Client: The target is the site-specific recombinase XerD from Alphaproteobacteria, possibly just one domain, and the binder is a nanobody.

Target: MATLPIDRPVSPLRQRMIDDMTMRAMRSRTQHDYVRHVRAFAAFLRRSPDTATAEDVRRFQLHQREHGVGESVINGSVSALRFLFDVTLERPDLSRRPVLAHRPRSCLTY

Starting design: DVQLQESGGGLVQAGGSLRLSCAASGSILGLYEPGWWRQAPGKEREFVARIRRGGSIKLADSVKGRFTISIDSAENTLALQMNRLKPEDTAVYYCFAETFDNYWGQGTQVTVSS

Structure prediction before any mutation:
């Protein structure tokens, strides 16, 4: 029996972010990584990221630290959240809130 | 993780009314475009209604003038008021919403007898 179920159209907000990344010619691997980071943020919020506040971003990054999330993962999430807020949500007030943990020594920009 | 749970389904005669409710485990106002979809036996799920935080509503053409969608912030629920029901409205009705992933309720059966 084929259930087909599931089901799920891709969420409109996620699709909007994917479209924005595609229009900027971002590689599919980077798009996948950004989606994964924003999914983690949304899971932390239990709300849509478009409802996020500066305090939510601060609490998320403290949560990452408290749960032993590595610095490269934290920095990847900074890049993804900055894109989400600045480009997709047009919230430049939030795009500066994510804070880098450390710059990797072998990377001149992040 | 968001959990959605529908209630209010049942059997009703044509011309009657039902009110469906959807409870969310988090704030309903924190969800993106919460709404209702329905699936009749042997058919694909179809859109019924959704409401945005600013109050903007979209209804499927087949239910305009008969169905109303609303959010009750005090009860933290999404509601679908269904009036002048027709046998064609018989379906399982699903609450739907998004945070960045899609979330569906388990569904509630609405059966409209002639």
């Amino acid at each position: 029996m084929a259930t087909l179920p599931i089901d799920r159209p891709v969420s409109p907000l996620r699709q909007r972010m994917i479209d924005d990344m595609t229009m900027r010619a971002m590689r599919s691997r980077t798009q996948h990584d950004y989606v994964r980071h924003v999914r983690a943020f949304a899971a932390f919020l239990r709300r849509s990221p478009d409802t996020a506040t500066a305090e939510d971003v601060r609490r998320f990054q403290l949560h990452q630290r408290e749960h032993g999330v590595g610095e490269s993962v934290i920095n990847g999430s900074v890049s993804a959240l900055r894109f989400l807020f600045d480009v997709t949500l047009e919230r430049p007030d939030l795009s500066r809130r994510p804070v880098l943990a450390h710059r990797p020594r072998s990377c001149l920009t992040y | 993780d968001v959990q959605l749970q529908e209630s209010g389904g049942g059997l009703v005669q044509a011309g009657g009314s039902l009110r469906l409710s959807c409870a969310a485990s988090g704030s309903i106002l924190g969800l993106y475009e919460p709404g209702w979809w329905r699936q009749a036996p042997g058919k694909e799920r179809e859109f019924v209604a959704r409401i945005r935080r600013g109050g903007s509503i979209k209804l499927a053409d087949s239910v305009k003038g008969r169905f109303t969608i609303s959010i009750d912030s005090a009860e933290n629920t999404l509601a679908l008021q269904m009036n002048r029901l027709k046998p064609e409205d018989t379906a399982v009705y699903y609450c739907f919403a998004e945070t960045f992933d899609n979330y569906w309720g388990q569904g509630t059966q609405v059966t409209v007898s002639s």

How does it sit?

Consultant: The structures and binding effects here are all computed predictions, not laboratory measurements. Numbering is sequential along each chain, with no antibody scheme.

In the binder's CDR3, F100 lies among target L13, R14, M17, V35, V38, R39 and P49, and D101 forms salt bridges with target R14 and R39. Binder E98, N102 and framework W104 meet the target's P9–L13 stretch. Binder G30, Y32, R53 and T99 line its R47–T51 segment.

Client: What happens in a trial of G30->R/F100->P?

Consultant: Predicted affinity falls sharply, and the model cannot place the binder reliably. Binder G30 shares a backbone hydrogen bond with target S48, which a bulky arginine may disturb. Proline at 100 lacks both the aromatic ring and a backbone NH. Either substitution could be responsible.

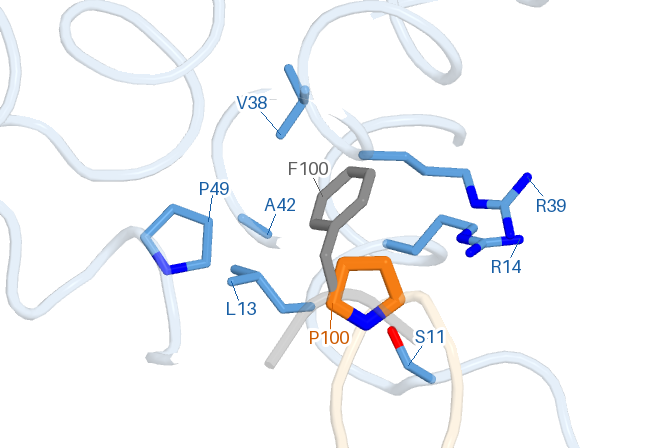
F100->P laid onto the earlier pose near target L13, R14 and V38, with the old side chain gray, the new one orange and target residues blue. Only one of the repeated predictions is pictured each time, with dashes for its possible hydrogen bonds; a bond that most other predictions lack is treated as absent in the text.

Client: And F100->H alone?

Consultant: It is a much poorer predicted binder, with no dependable pose. Histidine is aromatic but smaller and more polar, so it probably suits the greasy pocket of target L13, M17, V35 and V38 badly.

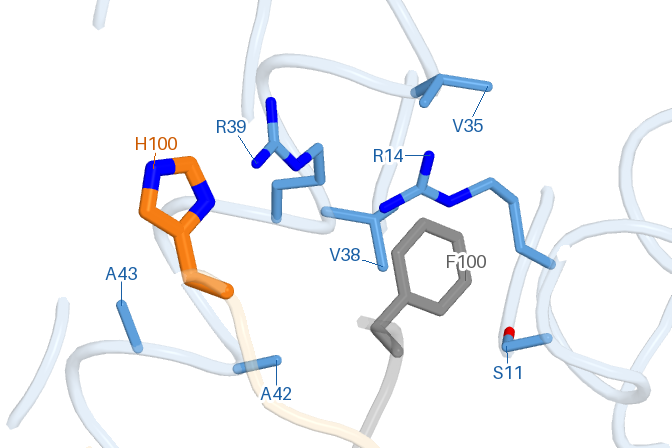
F100->H laid onto the earlier pose near target R14, V35 and V38.

Client: What about T99->N?

Consultant: It is predicted to bind worse. Binder T99 rests against target R47, and the more polar, methyl-free asparagine may fit there less well, though its placement is too uncertain to tell.

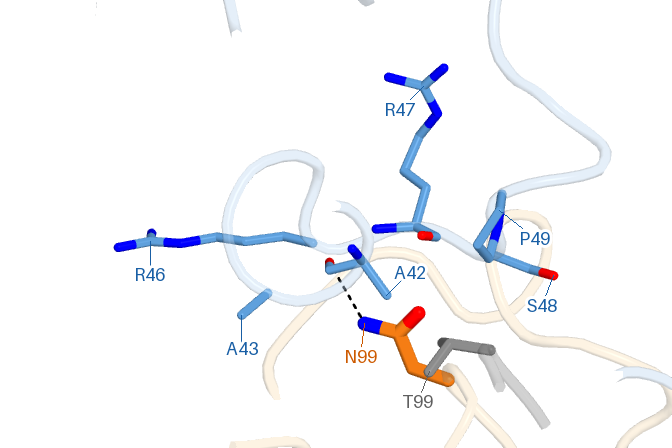
T99->N beside target R46, R47 and S48.

Client: How does R53->A fare?

Consultant: Predicted affinity falls steeply. Binder R53, in CDR2, forms a salt bridge with target D50 and leans on T51. Alanine has neither the charge nor the reach, which may be why no clear pose emerges.

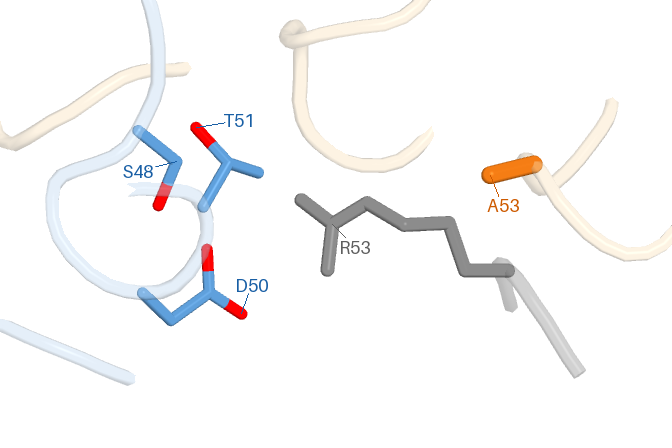
R53->A beside target S48, D50 and T51.

Client: And T99->S/F100->L?

Consultant: The pair is predicted to bind far worse, and its position is unresolved. Serine removes a methyl group next to target R47, while leucine puts a smaller, branched group in the ring's pocket. Their effects cannot be separated.

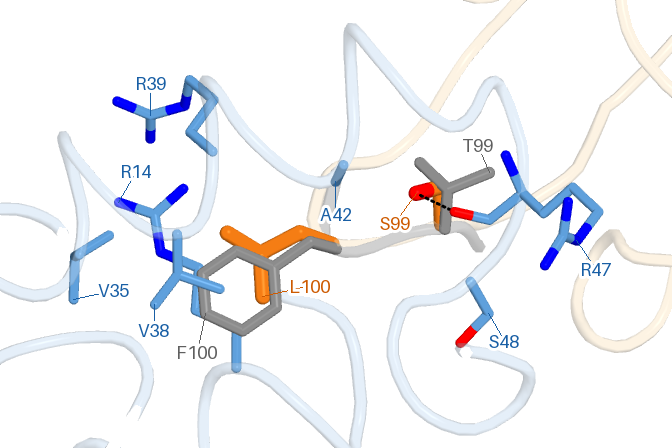
T99->S/F100->L among target V35, V38, R39 and R47.

Client: What does Y32->F/D101->N do?

Consultant: It makes a poorer predicted binder. Without the hydroxyl, binder F32 still touches target P12 but no longer D50. Binder N101 hydrogen-bonds to the side chain and backbone of target R39, but both salt bridges are gone. Neutralizing a charge between two arginines plausibly costs something, though the tyrosine change may contribute.

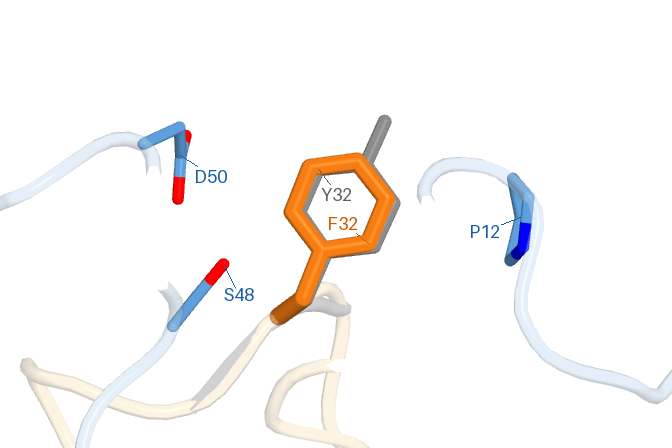
Y32->F near target P12 and D50, with the old binder laid onto the new pose.

Client: What about R53->L?

Consultant: Predicted affinity falls a long way, and the pose becomes uncertain. Leucine supplies bulk but cannot pair with target D50, suggesting that hydrophobic contact does not replace the charge.

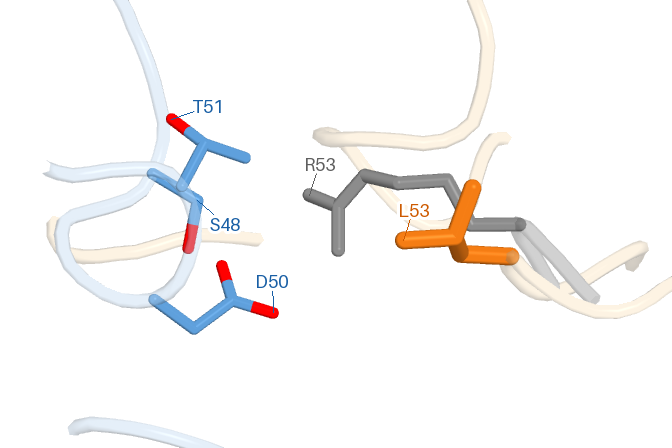
R53->L laid onto the earlier pose near target D50 and T51.

Client: And L29->H/N102->A?

Consultant: Predicted affinity rises, and this becomes the current lead. Binder position 29 only grazes target T51, before and after. Binder N102 hydrogen-bonds to the backbone of target P9 and touches S11, whereas alanine lies against V10. Binder Y32 gains contact with target L13 and a hydrogen bond to R16, and binder W37 reaches target R8. The smaller residue may let the surfaces settle together, but neither substitution can be credited alone.

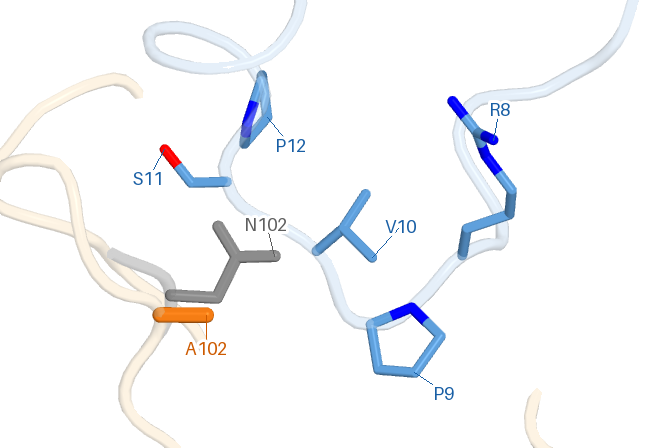
N102->A beside target P9, V10 and S11.

Client: What does E33->F do to that lead?

Consultant: It is predicted to bind much worse. Binder E33 has no stable partner on the target, while phenylalanine reaches target P12, and the pose shifts. Binder V2 and D101 gain contacts with target R46 and R39, respectively. However, binder Y32 loses its bond to target R16, W37 leaves target R8, and F96 leaves target P12. The new ring seems to crowd an occupied spot.

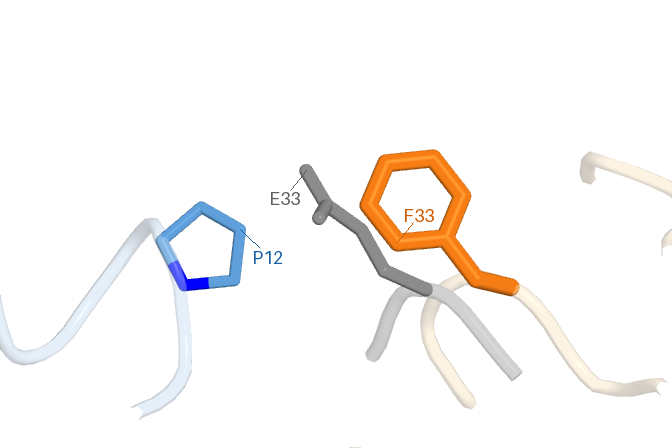
E33->F beside target P12.

Client: How about R53->V/T99->D?

Consultant: This is a far poorer predicted binder, with no trustworthy placement. Valine cannot keep the salt bridge to target D50. Aspartate might seem to suit target R47, but any benefit fails to show in this combination.

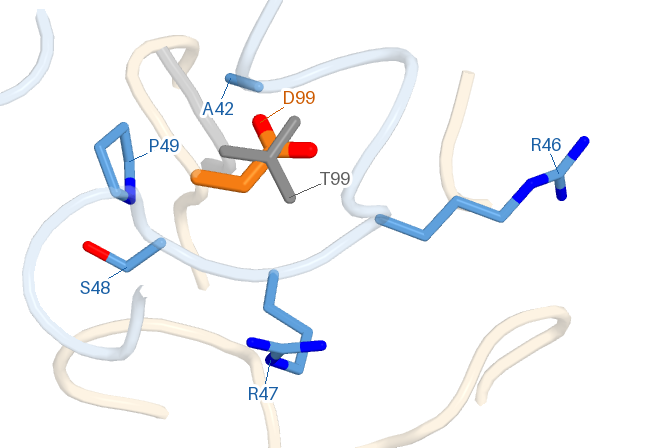
T99->D beside target R46, R47 and S48.

Client: And R53->G?

Consultant: Predicted affinity falls. Glycine makes no lasting contact, so the bridge to target D50 disappears, and binder W37 also loses target R8. The missing charge is again the likely cause, though the contacts do not explain why the drop is milder than with alanine or leucine in the starting design.

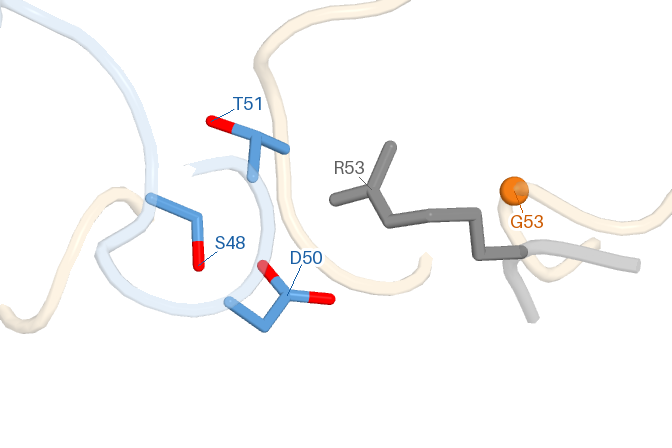
R53->G beside target D50 and T51.

Client: What happens with F100->I?

Consultant: It is predicted to bind far worse, and the model finds no convincing arrangement. Isoleucine is hydrophobic but branches close to the backbone, and probably cannot span the pocket from target L13 to P49 as the flat ring does.

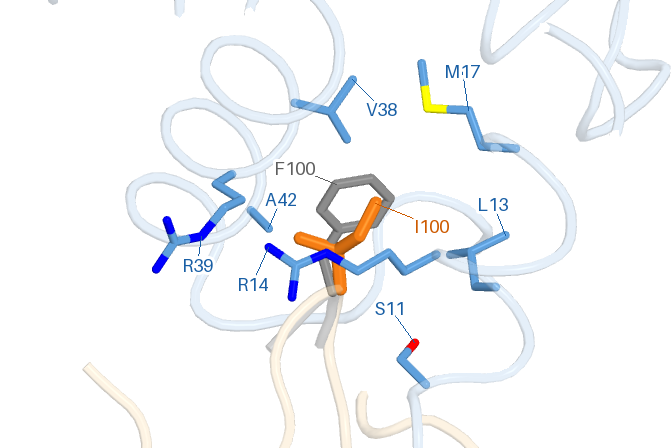
F100->I among target L13, M17, V38 and R39.

Client: And E98->Y?

Consultant: It is a better predicted binder and takes over as the current lead. Binder E98 touches target S11, P12 and L13, hydrogen-bonding to S11 and the L13 backbone. Tyrosine simply lies against S11 and P12. The pose shifts, with binder Y32 losing target L13 and R16, and binder W37 losing target R8. These losses do not explain the gain, but it may help to remove a charge that is costly to shield from water.

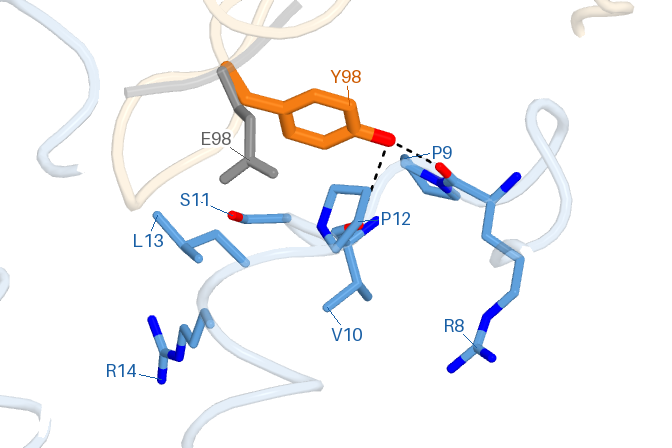
E98->Y beside target S11, P12 and L13.

Client: What about Y98->K/T99->E?

Consultant: Predicted affinity falls heavily, leaving the pose in doubt. Two long, charged side chains replace neutral ones that rest on target S11, P12 and R47. Either may be at fault, but once more an acid near target R47 brings no evident reward.

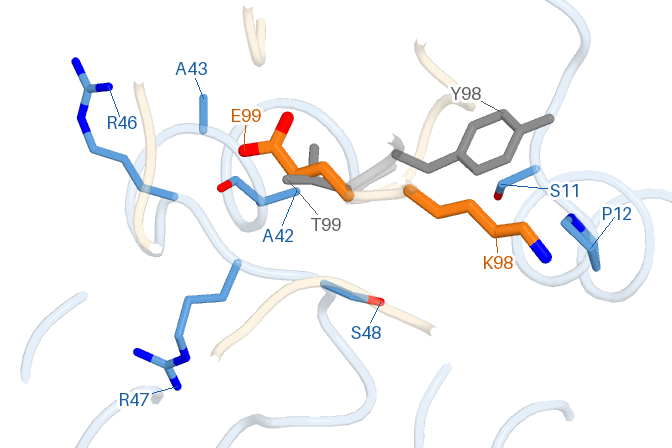
Y98->K/T99->E near target S11, P12 and R47.

Client: How does Y32->R/R52->L fare?

Consultant: Predicted affinity is essentially unchanged, so the current lead stays. Binder R32 trades the tyrosine's contacts with target P12 and D50 for a salt bridge to D50, perhaps an even exchange. Binder position 52 has no consistent target contact with either residue.

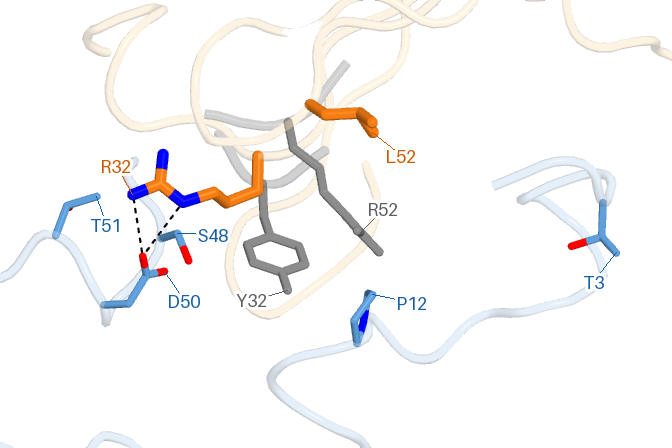
Y32->R/R52->L near target P12, D50 and T51.

Client: And Y98->S?

Consultant: It is predicted to bind better and becomes the current lead. Serine keeps the contact with target S11 but gives up P12, which binder F96 now touches. Binder Y32 regains target L13 and its hydrogen bond to R16. A small side chain seems to make room for its neighbors while keeping the position uncharged.

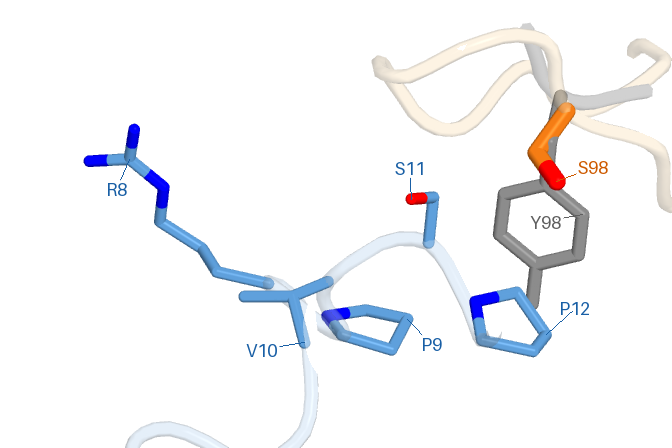
Y98->S beside target S11 and P12.

Client: Which design is best overall?

Consultant: That one, carrying L29->H/E98->S/N102->A. It is predicted to bind far better than the start, and its interface is modelled with confidence.

Final design: DVQLQESGGGLVQAGGSLRLSCAASGSIHGLYEPGWWRQAPGKEREFVARIRRGGSIKLADSVKGRFTISIDSAENTLALQMNRLKPEDTAVYYCFASTFDAYWGQGTQVTVSS

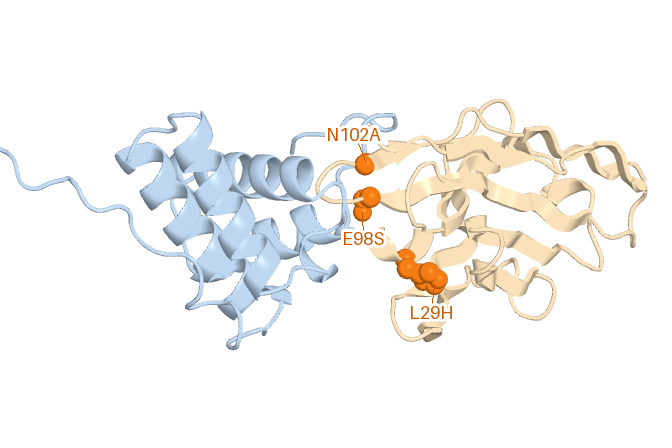
The whole final complex, with the target pale blue, the binder pale orange and side chains that differ from the start as orange spheres.

Client: So what does this target want from a binder?

Consultant: The predictions favor phenylalanine at binder 100, filling the pocket around target L13, M17, V35 and V38, and arginine at binder 53, paired with target D50. They also favor keeping threonine at binder 99 against target R47. Aspartate at binder 101, between target R14 and R39, and glycine at binder 30, beside target S48, look worth keeping, though neither is tested alone.

Along the target's P9–P12 stretch, the predictions favor small, neutral residues: serine at binder 98 and, less certainly, alanine at 102. Binder Y32, F96 and W104 supply aromatic contact with those prolines, although arginine at 32 appears tolerated alongside R52->L. They argue against histidine or aliphatic replacements at 100, losing the positive charge at 53, and adding a bulky ring at 33.